An arginine in a loop of the target, nicotinic acid mononucleotide adenyltransferase from Robiginitalea, stood out at the binding site for its hydrogen bonds along the backbone of a 73-residue minibinder. Nothing was tested at the bench: the structures and all effects on binding were computed.

Target sequence: MKRLILILLIVPGLMLAQQKRDAKLLEDENLIQAVYYHPNGEISQVGTFNLQGQLHGDWISYSENGEKLSMGSYLNGEKDGKWFFWDKGILREVDYEKNLIASVQEWKEGTRLAVNR

Starting binder sequence: DEEDEEEEEKLIEMLGEVAEFAEKKKLSPNTVRRLILLVLKIFDPDYFPEGYIDDDDEETDDEKEIKKYLKNQ

This is the structural model for those sequences.
Amino acid sequence: MKRLILILLIVPGLMLAQQKRDAKLLEDENLIQAVYYHPNGEISQVGTFNLQGQLHGDWISYSENGEKLSMGSYLNGEKDGKWFFWDKGILREVDYEKNLIASVQEWKEGTRLAVNR
Amino acid sequence: DEEDEEEEEKLIEMLGEVAEFAEKKKLSPNTVRRLILLVLKIFDPDYFPEGYIDDDDEETDDEKEIKKYLKNQ
Repeated sequence: MKRLILILLIVPGLMLAQQKRDAKLLEDENLIQAVYYHPNGEISQVGTFNLQGQLHGDWISYSENGEKLSMGSYLNGEKDGKWFFWDKGILREVDYEKNLIASVQEWKEGTRLAVNR
Repeated sequence: DEEDEEEEEKLIEMLGEVAEFAEKKKLSPNTVRRLILLVLKIFDPDYFPEGYIDDDDEETDDEKEIKKYLKNQ
């Protein structure tokens, strides 16, 4: 039967949370999905790679408490388009063009924060 | 040892899926090599995608880059 993955923990009986990785071939999309986990077993990141092994498609990262930390897309290894980053009540919307930041907008409680020069 | 076996089983299963997919789609040898290396990388305990937050770091590279951009506006 199954054996639980376990690796880094000294607690031998239940090691579900540590260093676990999962992958799935998305044949119709020509992508490979990967799932990464925090030591406590919650998902830390989920996203896809193209057939060249580059980051590609939607990626989402989470805190140990399951809250989103970042969300956006890669195009052939480069951040592209709109990304969202959450930092202690501030949402940052970042537009990327070929991995370079083109603009940043910050929001708090649904209100846009002013950009001061 | 049992935990190593489960991880190894997932790895072997994924490599088999890649092989079947490669034959079905008639992928080039170079593409097959890249897919095999990708699978090995995903299951490498030392590999993490970009944007990983180290517990000891106060800010990610992304956070540093974004804050630098805002200061230069």

This arginine, R21, met the end of binder helix 2 and the following loop. Helices 1 and 2 covered a patch around target L25, I32, F49 and L51, while helix 3 lay on strands bearing target F85, I101 and V104. Each trial made one substitution in the parent sequence, meaning the best binder up to that point.

## Trial 1: E2Q

E2Q removed a charge from a helix 1 residue that had no lasting contact with the target. The substitution was predicted to be tolerated, without benefit, and was not kept. The glutamine was equally unengaged, which probably explained the indifference.

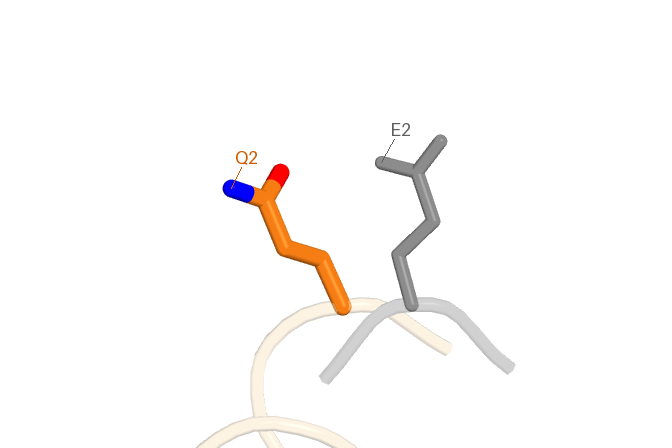
E2Q, with the old binder laid onto the new pose, the old side chain gray and the new one orange; target residues, blue in other close-ups, were too distant to draw. In every panel, a dashed line is a polar contact in that particular model; some don't hold up in repeat predictions, and the text doesn't count them.

## Trial 2: I42N

I42N replaced a helix 2 isoleucine that rested against target A23, A34 and F49 and hydrogen-bonded to R21 through its backbone. It was predicted to weaken binding greatly and was discarded. The variant could not be placed reliably on the target. A polar amide was probably a poor match for this hydrophobic patch, where it would shed water without finding good partners.

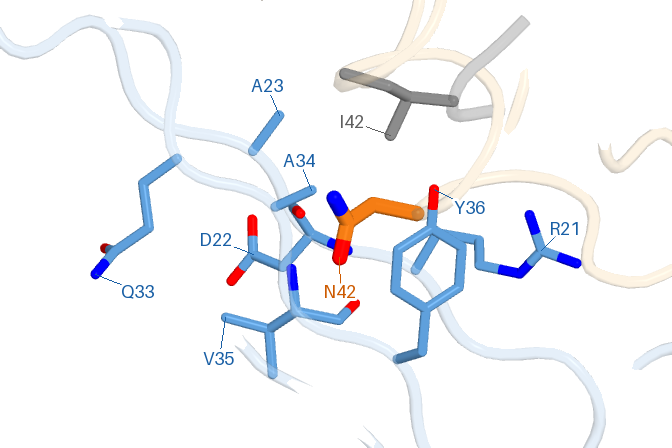
I42N laid onto the earlier design's pose, with target residues including R21, A23 and A34.

## Trial 3: Y69I

In helix 3, Y69I removed a tyrosine that lay across target I101, S103 and V104 and hydrogen-bonded to the backbone of A102. The change was predicted to be damaging, so the parent sequence stood. Isoleucine instead touched target N116 and made a backbone hydrogen bond to it, while binder D62 and I66 lost contact with target F85. The tyrosine's reach and hydroxyl may have held the helix in position.

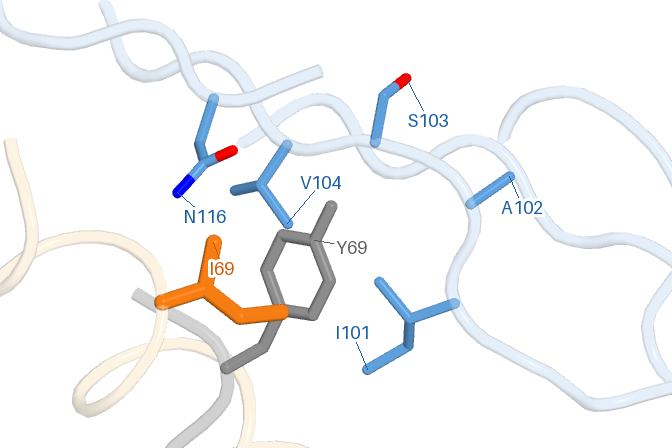
Y69I with target I101, A102, S103, V104 and N116.

## Trial 4: D44Y

D44Y put a large ring at a binder loop position whose backbone hydrogen-bonded to target R21. Predicted binding weakened sharply, and aspartate was retained. The tyrosine found no steady partner, the binder shifted, and its P45 and Y47 also lost their backbone bonds to the arginine. Aspartate often stabilizes turns, so it may have shaped the loop that received R21.

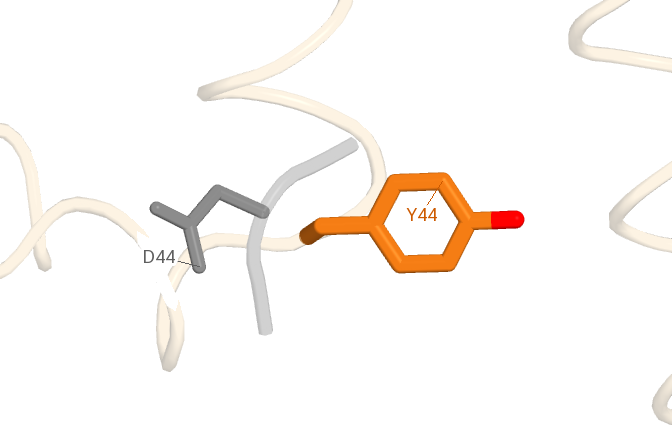
D44Y, with no target residue near enough to draw.

## Trial 5: F43R

At the end of helix 2, F43R exchanged a ring lying against target R21, D22 and A23 for a flexible cation. This was predicted to weaken binding and was not adopted. The new arginine only grazed target Q18 and R21. Lost aromatic packing was a likely cause, perhaps compounded by positive charge near the target's arginine.

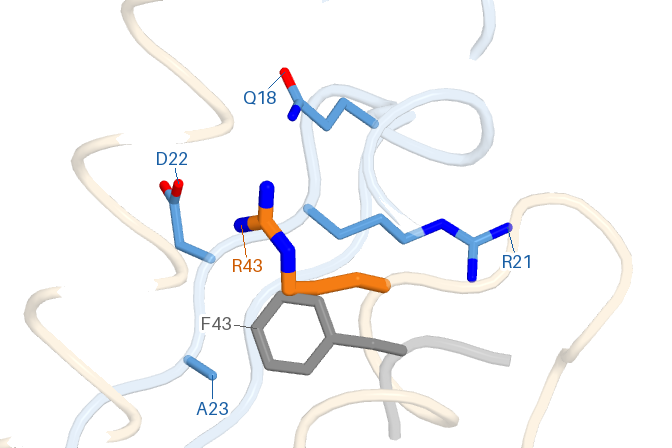
F43R with target Q18, R21, D22 and A23.

## Trial 6: L35R

L35R altered the helix 2 leucine that touched target L51. The substitution was predicted to be highly damaging and was dropped. Arginine still touched L51 and added a hydrogen bond to its backbone, but binder M14 came away from target A23, K24 and L25. Accommodating the longer, charged side chain apparently disturbed the seating of helix 1.

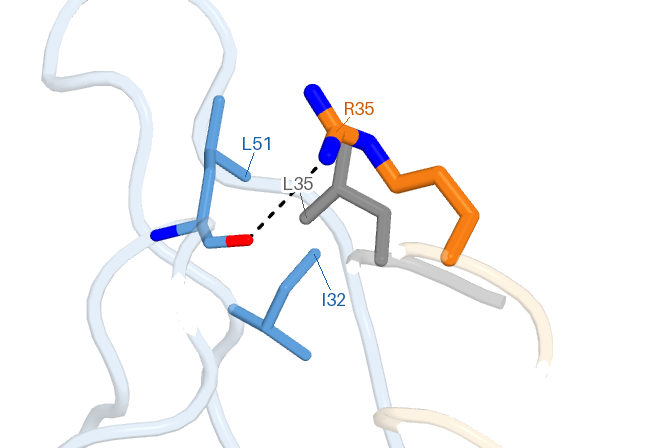
L35R beside target I32 and L51.

## Trial 7: M14H

M14H replaced a helix 1 methionine nestled among target A23, K24, L25 and I32. Binding was predicted to weaken, and methionine stayed. Histidine touched A23 and hydrogen-bonded to its backbone but lost the other partners. A rigid, polar ring probably could not follow this surface as a flexible, nonpolar chain did.

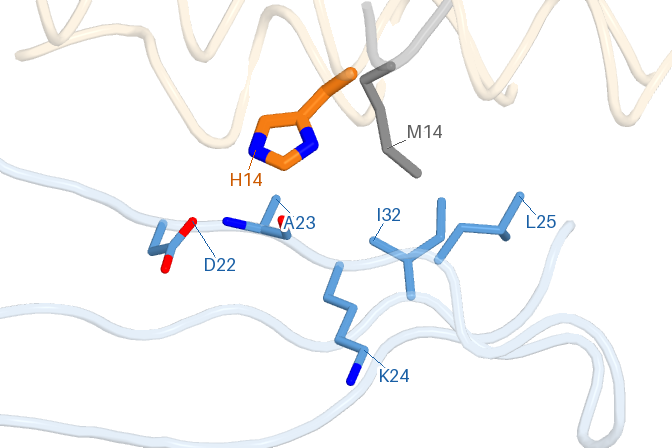
M14H with target D22, A23, K24, L25 and I32.

## Trial 8: E7Q

E7Q neutralized a helix 1 glutamate that only brushed target R21. It was predicted to strengthen binding and became part of the parent sequence. Glutamine settled against target K20 and R21 and hydrogen-bonded to the R21 backbone, while binder K10 gained a salt bridge to target D22. Unlike a carboxylate, an amide can donate a hydrogen bond, which may have allowed the closer fit.

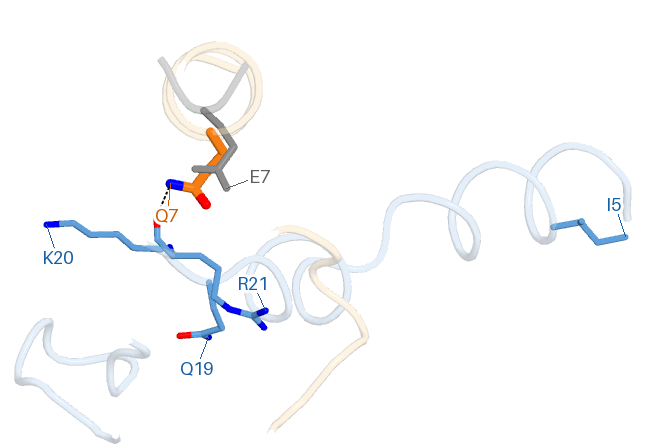
E7Q with target I5, Q19, K20 and R21.

## Trial 9: D54T

In the binder loop, D54T changed an aspartate in marginal contact with target P39 and E64. Predicted binding was essentially unchanged, and the parent sequence was retained. Threonine had no persistent target contact, suggesting a peripheral position. A new hydrogen bond between binder R34 and target Q52 brought no evident gain.

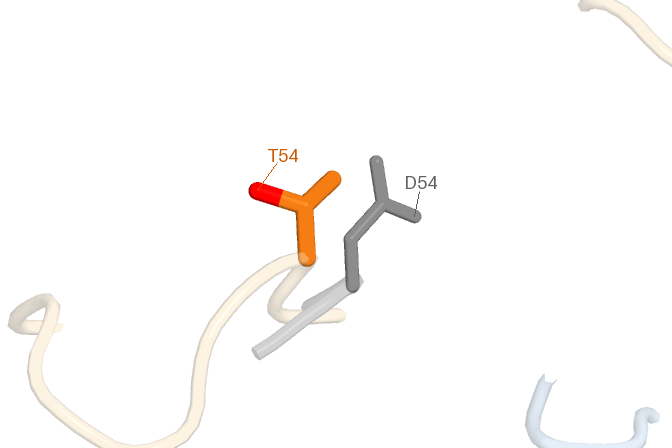
D54T, with no target residue within drawing range.

## Trial 10: L38P

L38P introduced proline within helix 2, where leucine fitted against target I32, F49 and G53. A large weakening of binding was predicted, and the variant was set aside. Proline touched target I32, Q52 and G53 but not F49, and binder R34 lost its contact with Q52. Shorter than leucine and lacking a backbone NH, proline probably both underfilled the patch and strained the helix.

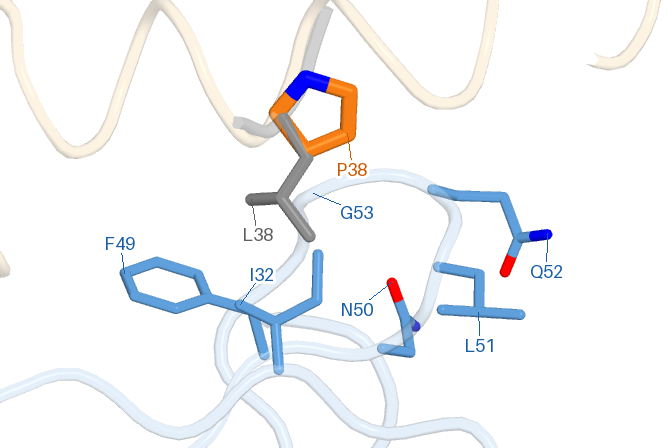
L38P with target residues including I32, F49, Q52 and G53.

## Trial 11: F43Y

F43Y added a hydroxyl to the helix 2 ring, which now contacted target R21 and A23. The substitution was predicted to be tolerated but offered no clear advantage and was not carried forward. Tyrosine kept these contacts and hydrogen-bonded to the A23 backbone. Together with F43R, this suggested that the ring mattered more than an added polar group.

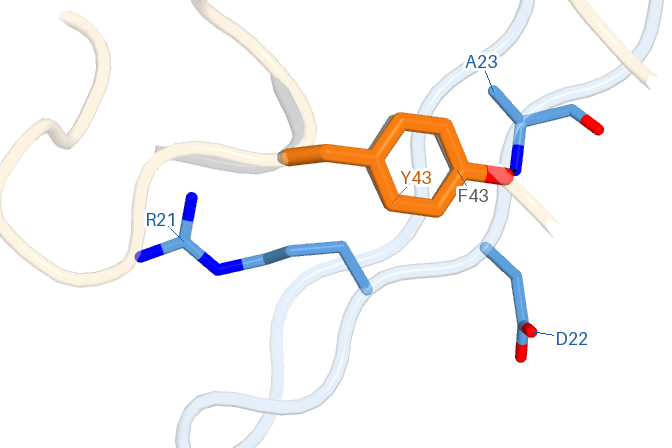
F43Y beside target R21, D22 and A23.

## Trial 12: F21Y

F21Y made the same chemical change in helix 1, at a ring in contact with target L25, E27 and L51. Here it was predicted to be severely damaging, and phenylalanine was kept. No dependable model of the complex emerged, so contacts could not explain the result. The hydroxyl may have lacked room or a partner among the target leucines.

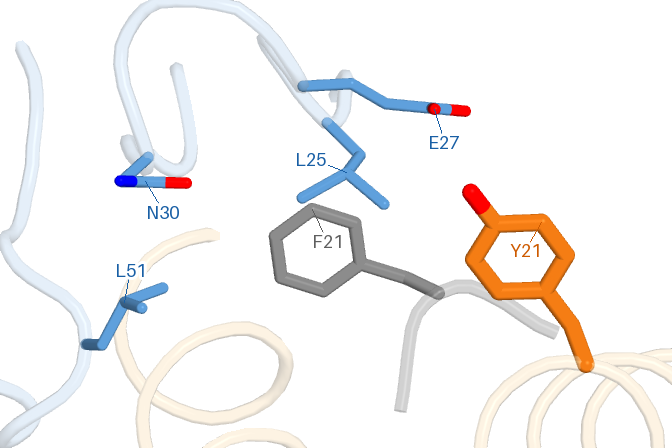
F21Y laid onto the earlier design's pose, with target L25, E27, N30 and L51.

## Trial 13: T31E

T31E placed a negative charge in helix 2, where threonine lightly touched target L51. The predicted effect was neutral, leaving the parent sequence as it was. Glutamate made no stable target contact and probably faced solvent. Elsewhere, binder K41 gained a hydrogen bond to the backbone of target G53, while binder R34 left target Q52.

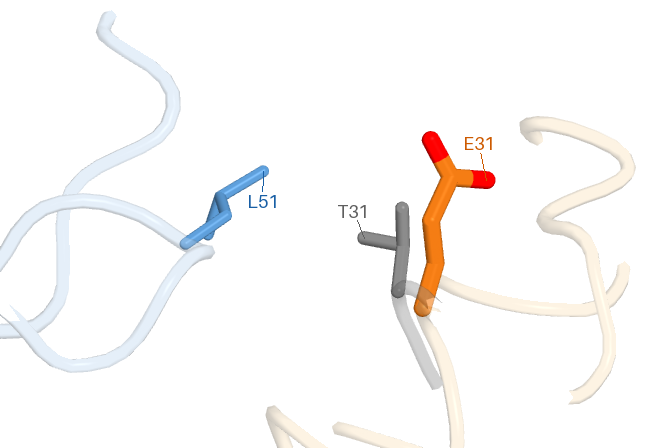
T31E near target L51.

## Trial 14: E65T

E65T shortened a helix 3 residue that leaned on target I101. It was predicted to weaken binding and was rejected. Threonine still touched I101, but binder D62 moved from target F85 toward Y96 and I101, and binder E50 lost its backbone hydrogen bond to target Q45. The local contact did not explain the loss; β-branched threonine suits helices less well and may have unsettled this one.

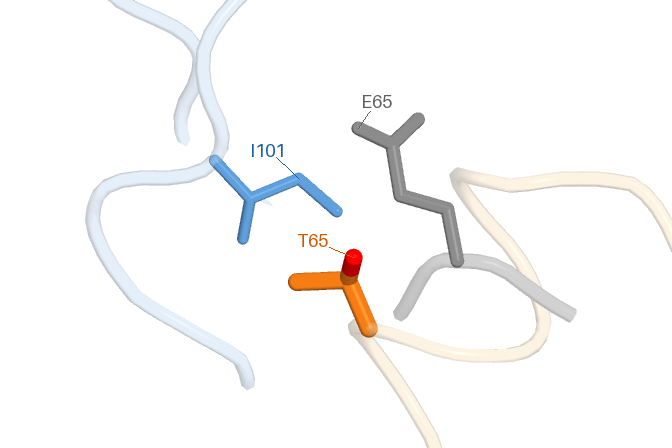
E65T and target I101, with the old binder laid onto the new pose.

## Trial 15: E50P

In the binder loop, E50P removed a glutamate that formed a salt bridge with target K79, a hydrogen bond with Y74 and a backbone hydrogen bond with Q45. The substitution was predicted to be advantageous and joined E7Q in the parent sequence. Proline gave up the K79 and Y74 interactions, kept the Q45 bond and lay against target L55, while binder P45 gained contact with target Q19. Nonpolar packing and a stiffer loop probably outweighed the lost polar bonds.

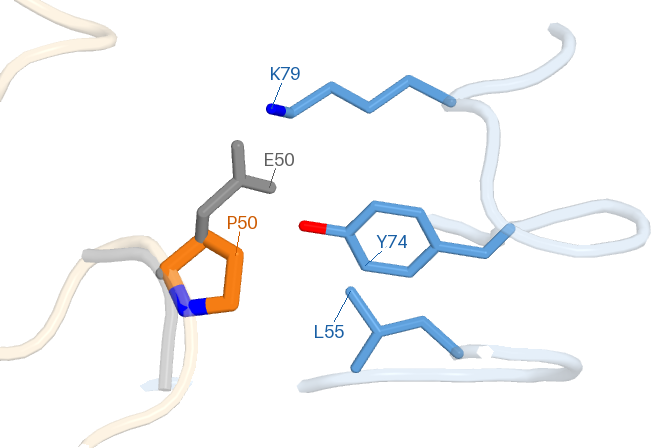
E50P with target L55, Y74 and K79.

## Trial 16: E63Q

E63Q neutralized a helix 3 glutamate close to the like-charged target D87. Binding was predicted to stay about the same, and the change was not kept. Glutamine only skimmed target W86 and D87, and binder K67 came to rest on target R92. Any repulsion removed was perhaps already screened by solvent.

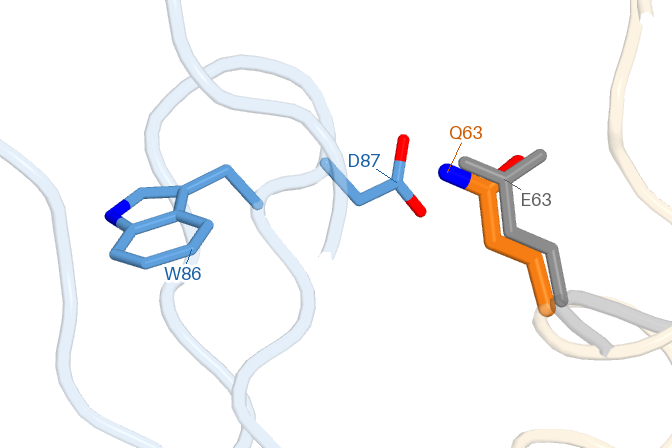
E63Q near target W86 and D87.

## Trial 17: L70F

L70F enlarged a helix 3 leucine that sat against target V104 and E106. This was predicted to be damaging, and leucine remained. Phenylalanine kept those partners, reached target A114 and N116, and made a backbone hydrogen bond to N116. The added contacts did not account for the outcome, although the bulkier ring may have fitted the strands less comfortably.

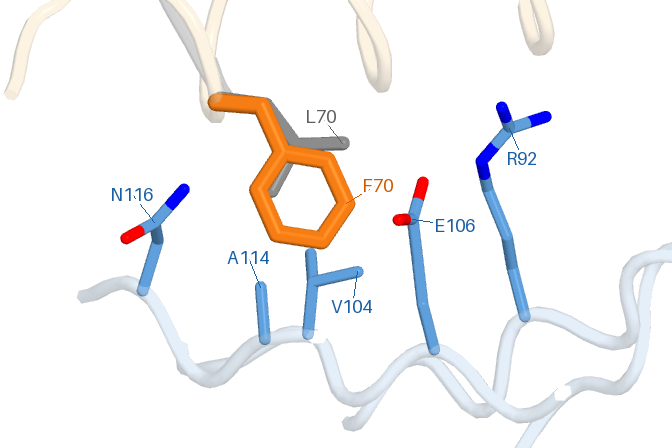
L70F with target R92, V104, E106, A114 and N116.

## Final design and target preferences

The best design carried E7Q+E50P. Its interface was modelled with confidence, and it was predicted to bind more strongly than the starting binder.

Final binder sequence: DEEDEEQEEKLIEMLGEVAEFAEKKKLSPNTVRRLILLVLKIFDPDYFPPGYIDDDDEETDDEKEIKKYLKNQ

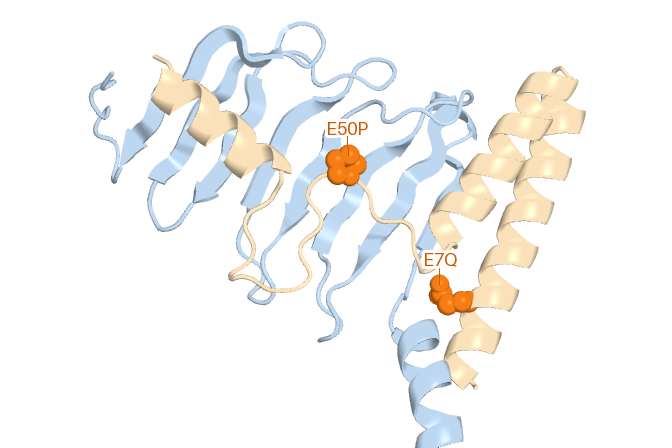
The whole final complex, with the target pale blue, the binder pale orange and the side chains changed by E7Q+E50P as orange spheres.

The predictions favored nonpolar side chains at binder M14, F21, L35, L38 and I42, covering the patch around target L25, I32, F49 and L51. Near target R21, they favored a neutral amide at binder position 7, phenylalanine or tyrosine at 43, and aspartate at 44, with the loop backbone presented to the arginine. Proline suited loop position 50, against target L55. On helix 3, E65, Y69 and L70 were each preferred to the alternative tried along the strand bearing target I101 and V104. Binder positions 2, 31, 54 and 63 accepted a change of charge with little predicted effect.

The predictions disfavored polar or charged groups in the hydrophobic patch, even a hydroxyl on binder F21, as well as proline within helix 2 and bulky rings at binder positions 44 and 70. Extra hydrogen bonds or contacts alone did not ensure better predicted binding, particularly where existing packing was lost.